The starting design is a 71-residue minibinder with three helices and a long loop between the second and third, and its target is farnesyl diphosphate synthase from Bacillota. The helices rest against the target's C-terminal region, while the loop reaches into a neighboring pocket rich in charged side chains.

Target sequence: MELGNELNEYKDIIESELDKTLPNEGMLQEKVFKAMRYSIFAGGKRLRPILTLKACKLISGDYKKALPFALALEMIHTYSLIHDDLPAMDDDDYRRGKLTNHKVYGEDIAILAGDALLNYAYETMIDAIKNNKNYRNEYINAFIEIAKAAGVFGMIGGQVVDVLSEGKDIGEETLKFIHKNKTSALIEASIVAGAIIGGATEQEINKLRQYGKAIGLGYQIRDDILDEIGDINKLGKDIGSDEENNKVTYVAMYGLEKSIEETKRLSEIAKNALKLFEHKETVDFFKRLCNYLVEREV

Starting design: GLRERVRARLRKLNAERLEILIFMLREAADPSNELYNGGPPFEDGNPPTDARRARWSMVADIAEEVLAELQ

Every structure and binding effect described here is inferred by computation, not observed in an experiment. Each mutant is built on and compared with the template, meaning the best design so far.

Q: What happens when binder lysine 12 is changed to arginine?

A: The modelled interface is essentially unchanged. Both side chains only graze target Glu257 from the first helix, so one peripheral positive charge replaces another. The starting design remains the template.

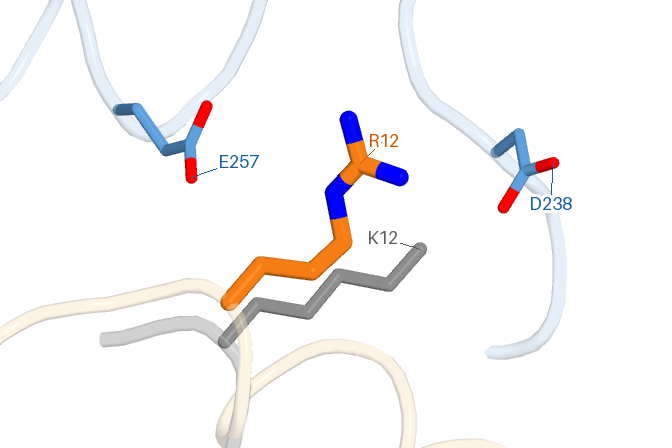
Lysine 12 to arginine near target Asp238 and Glu257, with the old side chain in gray, the new one in orange and target residues in blue. In every panel, a dashed line is a polar contact in that particular model; the text follows the consensus of the predictions, so the two can differ.

Q: What about glutamate 27 to arginine, in the binder's second helix?

A: This is predicted to diminish binding, and it is dropped. Glu27 lightly brushes target Arg222 and Tyr292, whereas Arg27 packs against Tyr292. Despite that and some new contacts nearby, a positive charge may be unwelcome close to target Arg222 and Arg296.

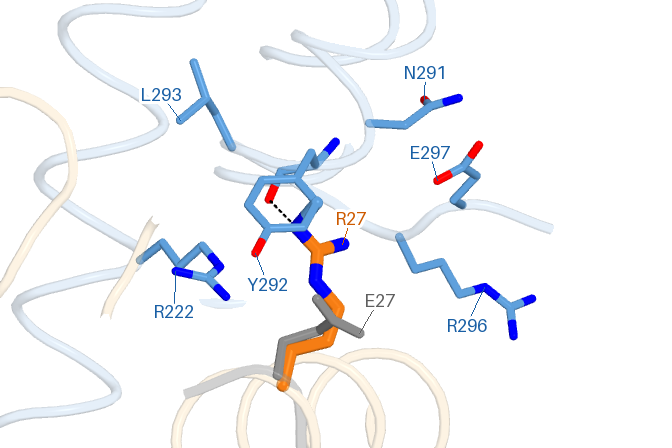
Glutamate 27 to arginine, with target Arg222, Tyr292 and Arg296.

Q: How does the binder respond to alanine 28 to leucine together with asparagine 46 to histidine?

A: The modelled interface deteriorates sharply, and the pair is discarded. The mutant cannot be placed reliably on the target at all. In the template, Ala28 sits against target Leu226, and Asn46 hydrogen-bonds to the target backbone from Tyr94 to Gly97. Leucine could crowd the first site, or histidine could spoil the geometry of the second, but the two effects cannot be separated.

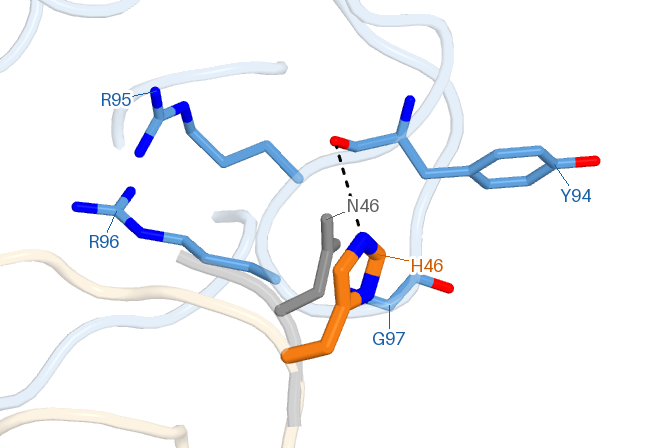
Asparagine 46 to histidine beside target Tyr94, Arg95, Arg96 and Gly97.

Q: And arginine 52 to glutamine, in the binder's third helix?

A: Predicted binding diminishes, so the arginine stays. It forms a salt bridge with target Asp227 and lies against target Gly230. The shorter, neutral glutamine makes no lasting contact, and binder Trp56 loses touch with Gly230 too. Charge and reach both seem useful here.

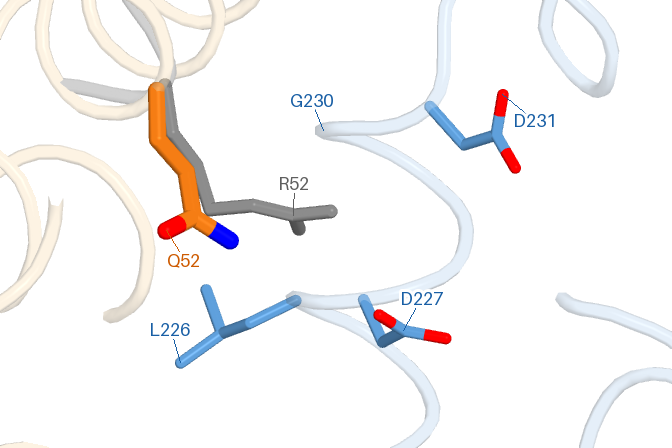
Arginine 52 to glutamine, with target Asp227 and Gly230.

Q: What does glycine 45 to glutamine do in the binder's long loop?

A: It makes no appreciable difference to predicted binding, and the template stands. Gly45 shares a backbone hydrogen bond with target Arg96, while Gln45 merely skims target Arg95 and Arg96. The contacts do not explain why losing that bond costs so little.

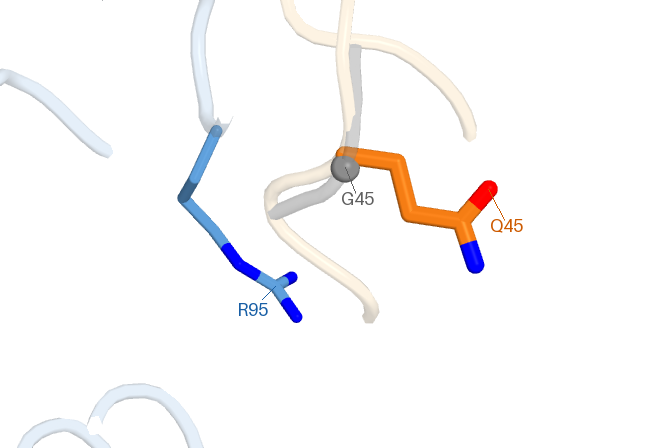
Glycine 45 to glutamine next to target Arg95.

Q: What comes of arginine 17 to glutamine, in the binder's second helix?

A: The substitution is predicted to boost binding, and this mutant becomes the template. Arg17 forms salt bridges with target Glu257 and Glu261. Gln17 gives those up for a hydrogen bond to Glu261 while still packing on target Ile260, and binder Arg55 gains contact with target Leu235. Exposed salt bridges often contribute little, so a smaller side chain may simply fit better.

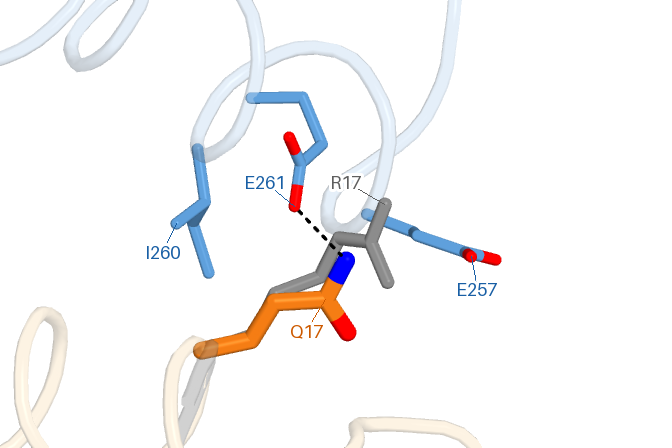
Arginine 17 to glutamine, with target Glu257, Ile260 and Glu261.

Q: How does the binder fare with lysine 12 to histidine plus leucine 13 to arginine?

A: The modelled interface deteriorates, and neither is kept. His12 loses the lysine's faint contact with target Glu257. Leu13 packs against target Glu257 and Ile260, but Arg13 only grazes them, and binder Gln17 loses its hydrogen bond to target Glu261. Lost hydrophobic packing is a plausible cause, though this mutant does not isolate it.

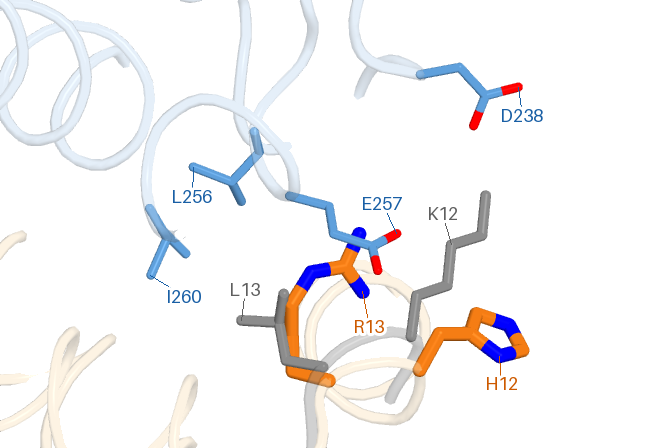
Leucine 13 to arginine and lysine 12 to histidine, with target Asp238, Leu256, Glu257 and Ile260.

Q: What is the effect of glutamate 43 to serine in the binder's loop?

A: The modelled interface improves, and Ser43 joins the template. Serine keeps the backbone hydrogen bond to target Arg95 but gives up the glutamate's packing and hydrogen bond with target Tyr219. Binder Ile20 and Phe23 also settle against target Val294. The local contacts offer no clear explanation, although a small, neutral residue may be easier to bury in this pocket.

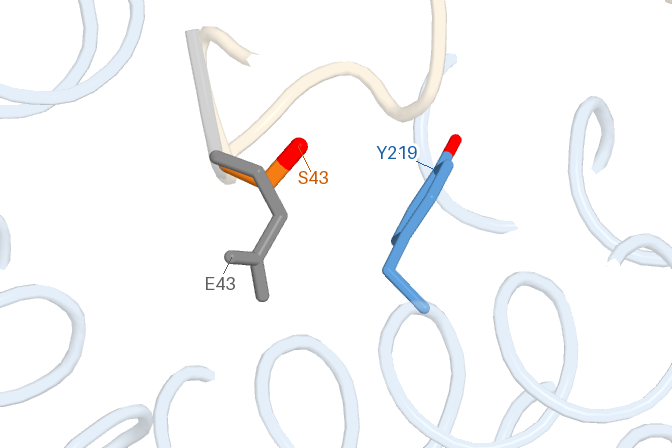
Glutamate 43 to serine beside target Tyr219.

Q: What if binder position 17 goes from glutamine to lysine?

A: Predicted binding holds steady, and Gln17 is retained. Lysine keeps the packing on target Ile260 and trades the hydrogen bond with target Glu261 for a salt bridge with target Glu257. Since lysine matches glutamine, the earlier gain probably owes more to losing arginine's bulk or shape than its charge.

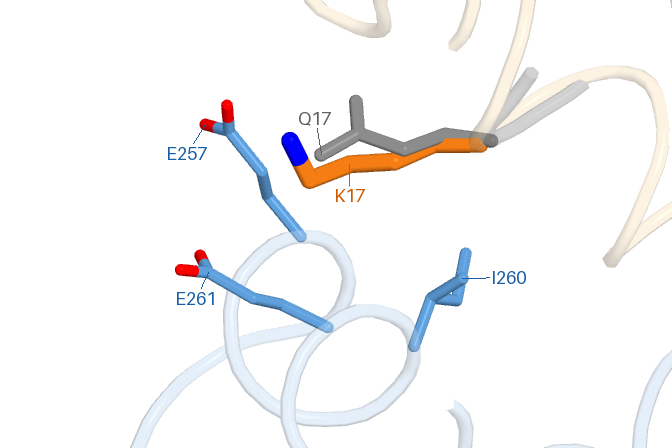
Glutamine 17 to lysine, with target Glu257, Ile260 and Glu261.

Q: How about arginine 9 to tryptophan, in the binder's first helix?

A: Tryptophan is predicted to boost binding and is carried forward. Arg9 forms a salt bridge with target Glu228, whereas Trp9 packs against target Ile229 and Leu256. Covering these hydrophobic side chains with a broad ring appears to be worth more than the charge pair.

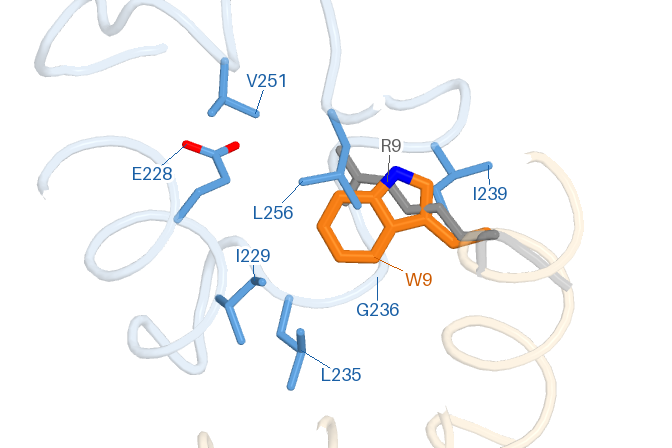
Arginine 9 to tryptophan, with target Glu228, Ile229 and Leu256.

Q: What follows from alanine 51 to glutamate, in the binder's third helix?

A: The modelled interface neither improves nor deteriorates. Both residues lack any persistent contact with the target, so the added charge has no partner there. The template keeps Ala51.

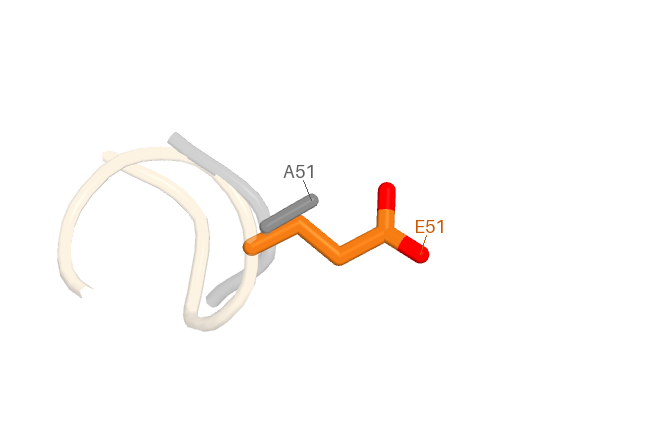
Alanine 51 to glutamate, with no target residue close enough to be drawn.

Q: And glutamate 34 to methionine in the binder's loop?

A: Binding is predicted to stay about the same, so the substitution is left out. Glu34 touches target Gly4 and hydrogen-bonds to target Asn8, while Met34 packs against both. Binder Leu35 also loses a backbone hydrogen bond to target Lys45. The exchange of polar for nonpolar contact seems roughly even.

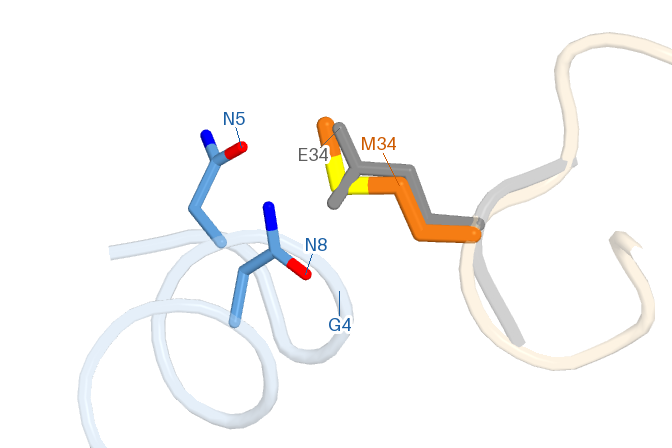
Glutamate 34 to methionine near target Gly4 and Asn8.

Q: What happens with tyrosine 36 to glutamate and proline 40 to glycine, both in the binder's loop?

A: Together they are predicted to boost binding, and both enter the template. Tyr36 hydrogen-bonds to target Arg222 and packs on target Leu226, while Glu36 makes a salt bridge with Arg222 and a hydrogen bond to target Tyr292. Gly40 exchanges the proline's packing on target Asp223 for a backbone hydrogen bond to target Lys45.

Binder Ser43 also switches partners, leaving target Arg95 to hydrogen-bond with Lys45 and Asp223. Better charge matching and a more flexible backbone could both contribute, so the credit belongs to the pair.

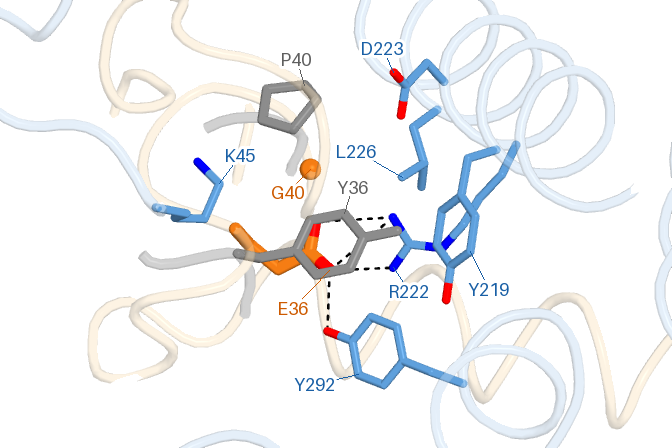
Tyrosine 36 to glutamate and proline 40 to glycine, with target Lys45, Arg222, Asp223, Leu226 and Tyr292.

Q: What about glutamate 16 to methionine with phenylalanine 23 to asparagine, in the binder's second helix?

A: The modelled interface comes out level, and the template is unchanged. Met16 still packs on target Lys264 but cannot keep the salt bridge. Asn23 replaces the ring's packing on target Tyr292 and Val294 with a hydrogen bond to the Val294 backbone, while staying against target Glu295 and Arg296. Both substitutions may be harmless, or their effects may cancel.

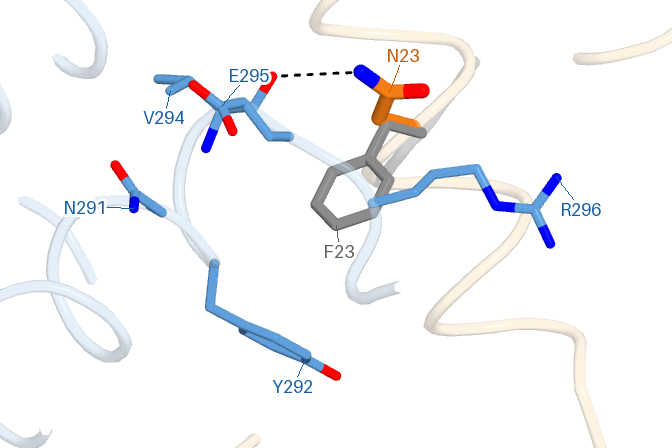
Phenylalanine 23 to asparagine, with target Tyr292, Val294, Glu295 and Arg296.

Q: How does the binder's loop take leucine 35 to phenylalanine alongside aspartate 44 to valine?

A: This combination is predicted to diminish binding and is set aside. Phe35 keeps the leucine's contacts with target Leu3 and Tyr292 and adds target Gly4 and Leu7. Val44 still touches target Leu81 but loses the aspartate's hydrogen bond to target His77 and salt bridge with target Arg96. Binder Ser43 loses its hydrogen bonds as well. The polar losses look the likelier cause, though neither substitution is tested alone.

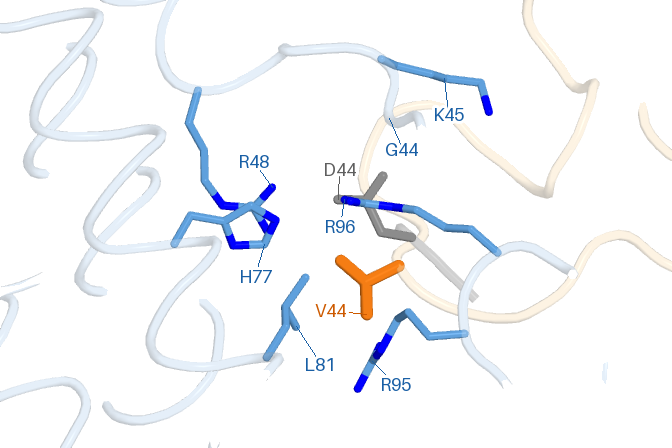
Aspartate 44 to valine, with target His77, Leu81, Arg95 and Arg96.

Q: What does binder leucine 35 to arginine do?

A: The modelled interface deteriorates, so Leu35 stays. Arginine abandons the packing on target Leu3 and Tyr292 and only brushes target Lys45, a like charge. Binder Asn33 and Glu36 lose their hydrogen bonds to Tyr292, and Glu36 its salt bridge with target Arg222. The leucine may help hold this stretch of loop in place.

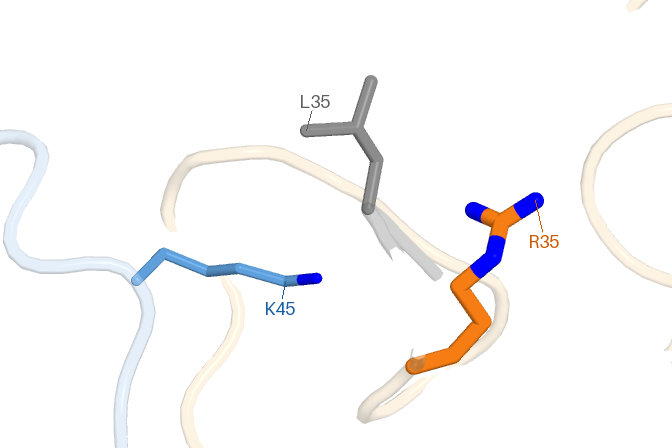
Leucine 35 to arginine near target Lys45, with the old binder laid onto the new pose.

The best design overall carries arginine 9 to tryptophan, arginine 17 to glutamine, tyrosine 36 to glutamate, proline 40 to glycine and glutamate 43 to serine. Its modelled interface is confidently placed and greatly improved over the start.

Final design: GLRERVRAWLRKLNAEQLEILIFMLREAADPSNELENGGGPFSDGNPPTDARRARWSMVADIAEEVLAELQ

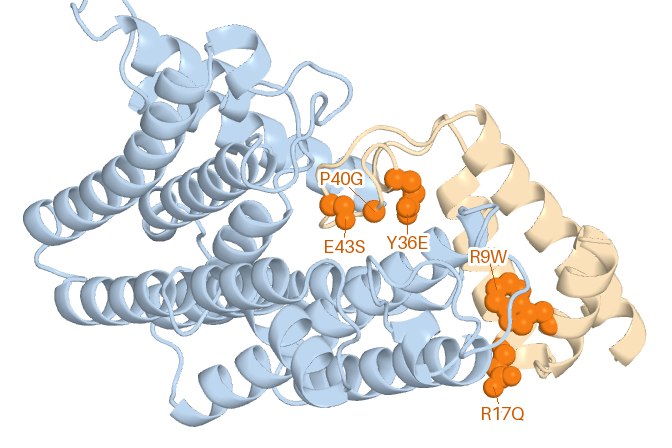
The whole final complex, with the target in pale blue, the binder in pale orange and the side chains that differ from the start as orange spheres.

On the binder's helices, the predictions favor hydrophobic cover for target Ile229, Leu256 and Ile260, supplied by Trp9, Leu13 and Leu21. Binder Met24, Ala28 and Trp56 extend that packing over target Ile225 and Leu226, although Ala28 is only tested in a pair and the other two not at all. Position 17 does better with glutamine or lysine than with arginine, while position 52 prefers arginine to glutamine opposite target Asp227.

In the binder's loop, they favor a hydrophobic residue at 35, a small polar one at 43, and glutamate at 36, facing target Arg222, combined with glycine at 40. The untested binder Phe42 sits among target Leu47, Leu51, Ile187 and Tyr219. Binder Asp44 and Asn46 supply polar partners for target His77 and the Tyr94 to Gly97 loop, and look worth keeping on the evidence of paired substitutions.

The predictions argue against arginine at binder positions 27 and 35, and less certainly at 13. Above all, they warn against combining leucine at 28 with histidine at 46.